# Designing a nanobody against a CBS domain-containing protein from Chloroflexota

Target: MIARDIMTRTVYTIRPEASAQEAARLLDQKRISGAPVVDGDGRLIGMVTEADIISKVNREGLRVADIMSHELIVVSEETPLEEIAALLSERKIKRVPVVENGRLVGIVSRADIVHAVAAGHLIVRSW

Starting nanobody, numbered sequentially along the chain: QVQLQESGGGLVQAGGSLRLSCAASGRLFFLNIMGWFRQAPGKEREFVAAVHRLLDITYNADSVKGRFTISRDNAKNTVSLQMNSLKPEDTAVYYCAAGTTAPRDPEGYDYWGQGTQVTVSS

All structures and outcomes here are model predictions, and none has been tested experimentally.

## Round 1

What does mutating the nanobody's Asn32 to Tyr, in CDR1, do to the starting design?

Result: The mutation is predicted to impair binding. Asn32 rests against target Val74 and hydrogen-bonds to its backbone. With tyrosine the complex cannot be modelled reliably, perhaps because the ring is too bulky for this spot.

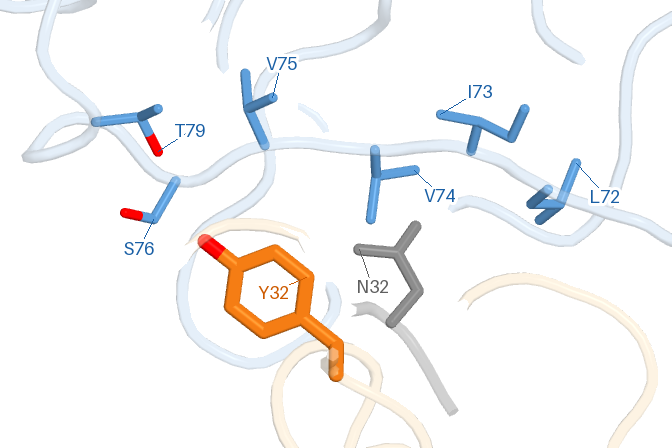
Asn32 to Tyr near target Leu72 to Ser76 and Thr79, with the old side chain gray, the new one orange and target residues blue. The close-ups each come from a single predicted structure, whose polar contacts are dashed; the text goes by what most predictions agree on, which may be fewer bonds.

## Round 2

How does Ala102 to Leu, in CDR3, compare?

Result: It is predicted to be neutral, and the starting design remains the running best. Either side chain only grazes target Glu71. Elsewhere, nanobody Leu54 gains a backbone hydrogen bond with target Gly102, while nanobody Pro103 loses contact with Glu71.

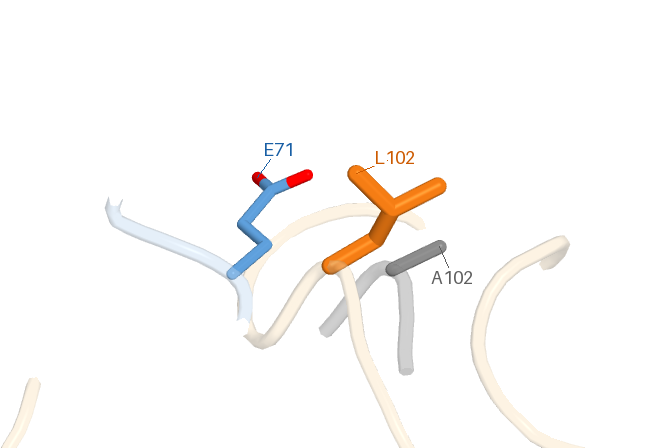
Ala102 to Leu beside target Glu71.

## Round 3

What follows from Leu54 to Ser, in CDR2?

Result: This variant is predicted to bind more weakly and is dropped. Leucine covers target Val74, Val75 and Val99. The serine variant has no dependable placement, and a small polar group probably cannot cover that hydrophobic patch.

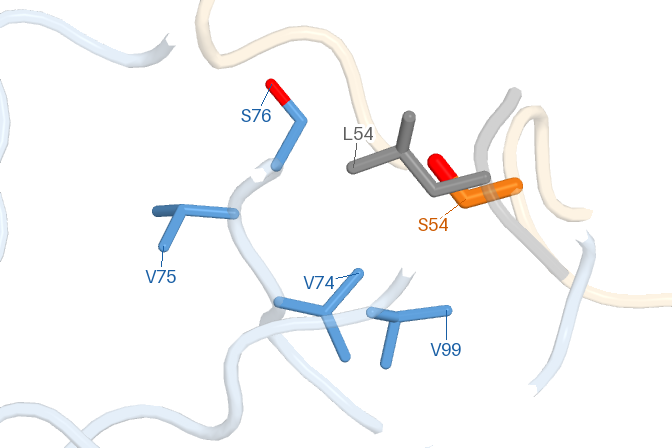
Leu54 to Ser with target Val74, Val75, Ser76 and Val99.

## Round 4

What is the effect of Ile57 to Met, also in CDR2?

Result: It is predicted to boost binding and becomes the running best. Isoleucine makes no consistent contact, whereas methionine meets target Ile45. The longer, flexible chain probably reaches nonpolar surface that the branched one misses.

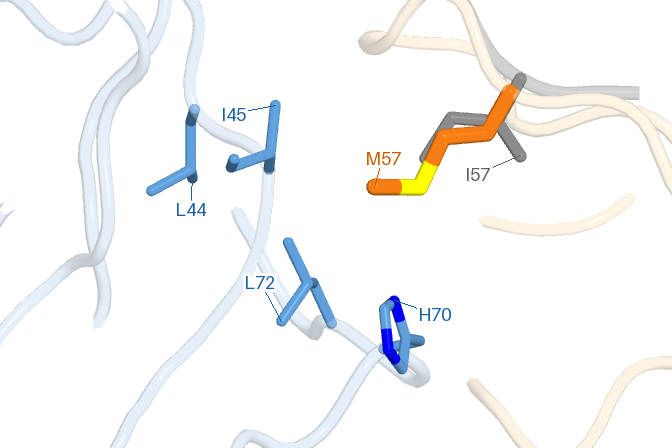
Ile57 to Met with target Leu44, Ile45, His70 and Leu72.

## Round 5

How does Asp56 to Glu, in CDR2, fare?

Result: Predicted binding is essentially unchanged, so Asp56 stays. Both acids form a salt bridge with target Arg43, and the extra length brings no evident advantage.

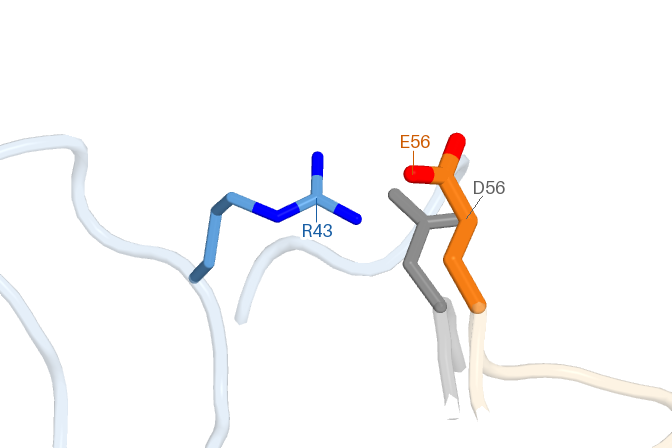
Asp56 to Glu beside target Arg43.

## Round 6

What happens on changing Tyr59 to Gly, in CDR2?

Result: The mutation is predicted to be deleterious and is not kept. Tyr59 only brushes target His70, yet the glycine variant cannot be positioned with confidence. So light a contact does not explain the loss; glycine may loosen the nanobody's own structure.

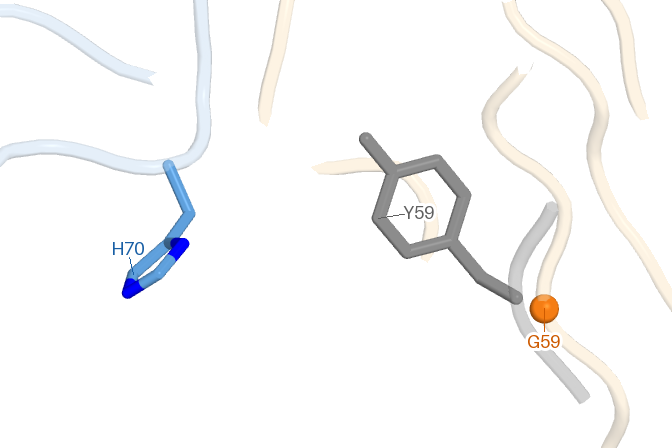
Tyr59 to Gly beside target His70.

## Round 7

What does Thr100 to Ile, in CDR3, do?

Result: The new design is predicted to bind more tightly and takes over as the running best. Threonine contacts target Ile73 and Arg91 and hydrogen-bonds to the latter. Isoleucine touches both and adds Leu87 on the target's helix.

The hydrogen bond disappears, as does the salt bridge from nanobody Asp110 to Arg91. Added hydrophobic contact seems to outweigh both losses.

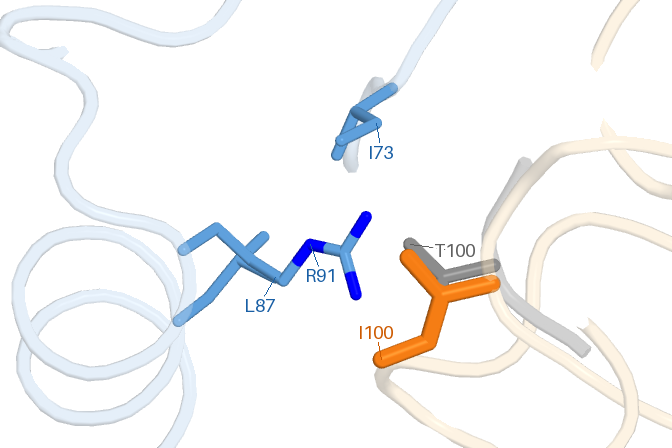
Thr100 to Ile with target Ile73, Leu87 and Arg91.

## Round 8

How does Phe30 to Ser, in CDR1, compare?

Result: It is predicted to be beneficial and is carried forward. By this stage Phe30 only skims target Glu83, and serine has no lasting contact. The contacts do not explain the gain, though removing a largely unused ring may let the loop settle.

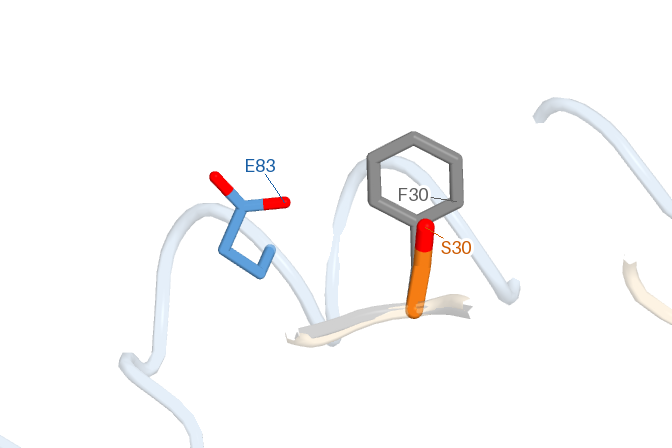
Phe30 to Ser beside target Glu83.

## Round 9

What comes of combining Phe29 to Arg in CDR1, Leu55 to Trp in CDR2 and Ala102 to Asn in CDR3?

Result: The combination is predicted to diminish binding sharply and is discarded. Beforehand, Phe29 lies against target Thr79, Pro80 and Glu83, Leu55 against Leu44, Leu72, Val74 and Val99, and Ala102 just reaches Glu71. Afterwards, no reliable complex emerges. Losing the ring at 29 or crowding the site at 55 could be responsible, but neither mutation is isolated.

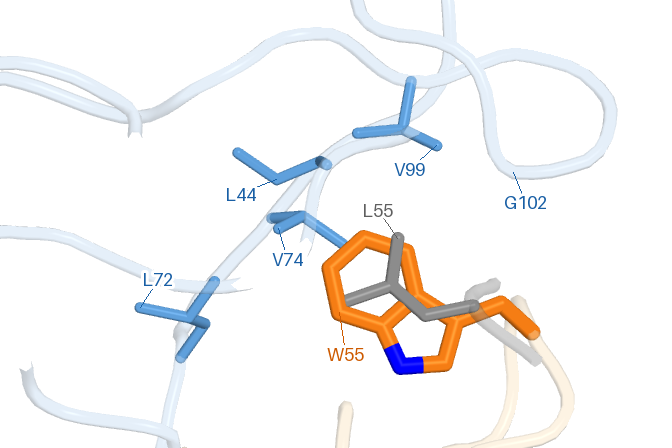
Leu55 to Trp with target Leu44, Leu72, Val74, Val99 and Gly102.

## Round 10

What about Asn32 to Gln?

Result: It scores level with the running best, so Asn32 stays. Glutamine preserves both the contact with target Ile73 and the hydrogen bond to the Val74 backbone, although nanobody Ile100 loses touch with Leu87. Either amide appears able to serve here.

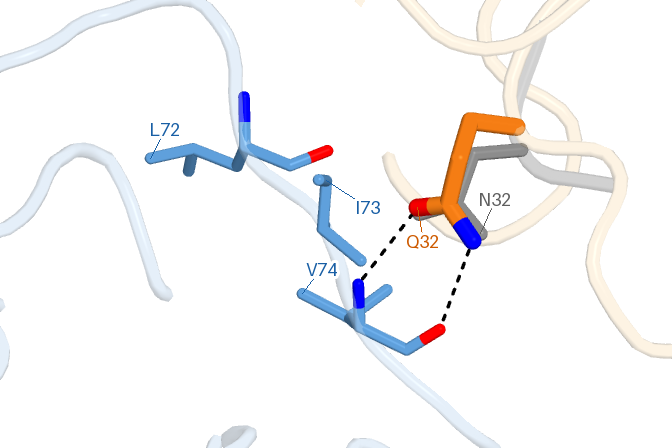
Asn32 to Gln with target Leu72, Ile73 and Val74.

## Round 11

How do Asp56 to Tyr, Ile100 to Phe and Thr101 to Ile act together?

Result: This design scores far below the running best and is set aside. Tyr56 lies against target Arg43 in place of the salt bridge. Phe100 keeps Leu87 and Arg91 but loses Ile73, while Ile101, next along CDR3, keeps Ile73 and adds Glu71.

Elsewhere, nanobody Met57 gains target His70 and nanobody Phe29 loses Thr79. The ring at 100 may fit less well than isoleucine, but the three effects cannot be separated.

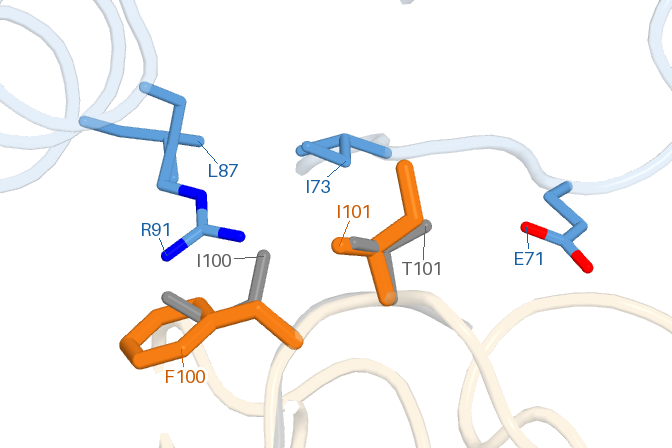
Ile100 to Phe and Thr101 to Ile with target Glu71, Ile73, Leu87 and Arg91.

## Round 12

What is the effect of Leu54 to Val?

Result: It is predicted to impair binding severely, so Leu54 stays. Leucine here sits against target Val74 and Val75, while the valine variant has no trustworthy placement. Taken with serine in round 3, this suggests that the site needs leucine's reach and shape, and that hydrophobicity alone is not enough.

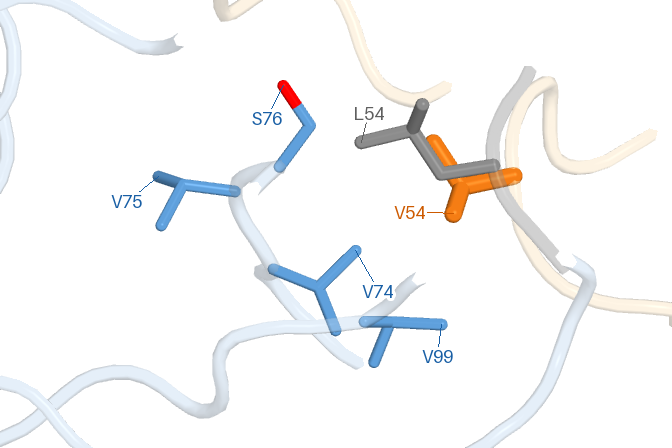
Leu54 to Val with target Val74, Val75, Ser76 and Val99.

## Round 13

What does Ala102 to Lys do?

Result: The mutation is predicted to be neutral and is not adopted. Despite its opposite charge, lysine only grazes target Glu71, as alanine does. Like round 2, this points to a tolerant position at the edge of the interface.

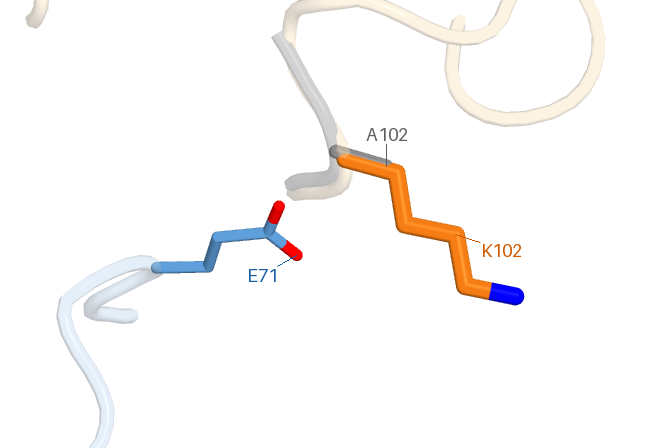
Ala102 to Lys beside target Glu71.

## Round 14

How does Asn32 to Ser fare?

Result: This variant is predicted to bind much more weakly and is dropped. Asparagine's hydrogen bond to the target's Val74 backbone goes, and serine makes only glancing contact with Leu72, Ile73 and Val74. Nanobody Leu54 picks up target Ser76, evidently without compensating. Serine is probably too short to do the work of an amide.

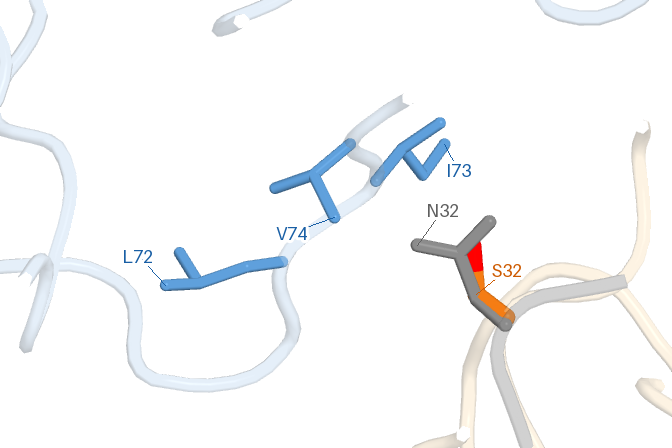
Asn32 to Ser with target Leu72, Ile73 and Val74.

## Round 15

What follows from Asp56 to Ser?

Result: Predicted binding hardly moves, and the running best stands. Serine gives up the salt bridge with target Arg43 and makes no steady contact of its own. The bridge therefore seems to contribute little, as is common for charge pairs exposed to water.

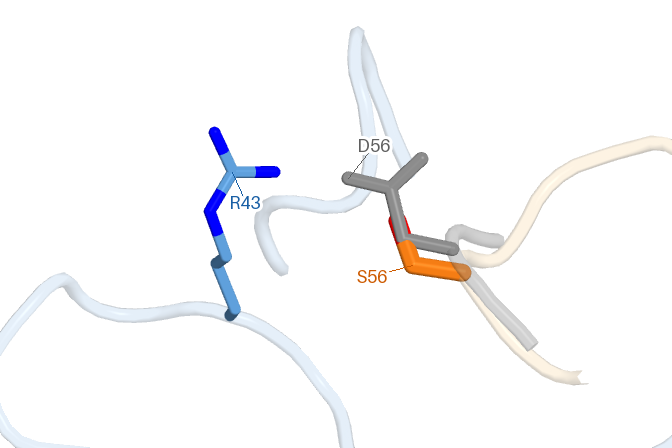
Asp56 to Ser beside target Arg43.

## Round 16

What is the joint effect of Phe29 to Tyr in CDR1 with Thr101 to Tyr and Arg104 to Gly in CDR3?

Result: The trio is predicted to improve binding and becomes the running best. Tyr29 retains phenylalanine's contacts with target Thr79, Pro80 and Glu83. Threonine at 101 meets only Ile73, whereas tyrosine spans Glu71, Leu72 and Ile73. Neither residue at 104 engages the target consistently.

Elsewhere in the nanobody, Ser30 gains target Leu87, Arg27 loses its salt bridge with Glu83, Leu55 loses Val74 and Met57 loses Ile45. The wider coverage by Tyr101 is a plausible source of the gain, but no mutation can be credited alone.

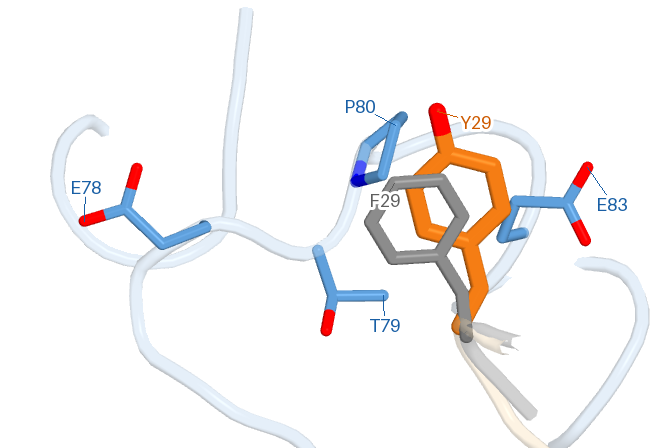
Phe29 to Tyr with target Glu78, Thr79, Pro80 and Glu83.

## The final design

The best design overall comes from round 16: QVQLQESGGGLVQAGGSLRLSCAASGRLYSLNIMGWFRQAPGKEREFVAAVHRLLDMTYNADSVKGRFTISRDNAKNTVSLQMNSLKPEDTAVYYCAAGIYAPGDPEGYDYWGQGTQVTVSS

It carries Tyr29, Ser30, Met57, Ile100, Tyr101 and Gly104 as its changes. It is predicted to bind far more tightly than the start, although confidence in the modelled interface is only moderate.

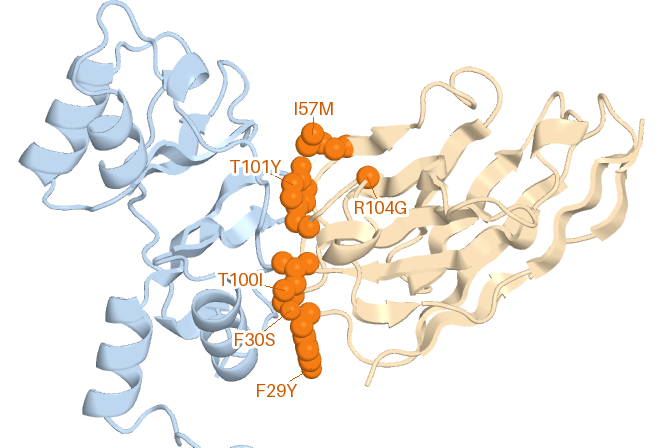
The whole final complex, with the target pale blue, the nanobody pale orange and side chains that differ from the start as orange spheres.

## What this target wants from a binder

The predictions favor hydrophobic coverage of the target's loop from Glu71 to Val75, anchored by hydrogen bonds to its backbone. Nanobody His52 supplies one, to Leu72, and an amide at 32, Asn or Gln, supplies another, to Val74. Leu54 and Leu55 cover this loop and nearby Val99, with Met57 finally resting on Leu72.

On the helix side, the predictions favor isoleucine over threonine at nanobody position 100, spanning target Ile73, Leu87, Glu90 and Arg91, and serine over phenylalanine at 30. Aromatic rings at 29, against Pro80, and at 101, against the loop, fit the best design, though neither is tested alone.

Salt bridges appear dispensable: position 56 accepts Glu or Ser, and 102 accepts Leu or Lys. Nanobody Asp110 ends up near the like-charged target Glu90, a possible liability that remains untested. The predictions argue against shortening Leu54, putting Tyr or Ser at 32, or replacing Tyr59 with glycine. They also disfavor the combinations in rounds 9 and 11, both of which put large rings at existing aliphatic contacts.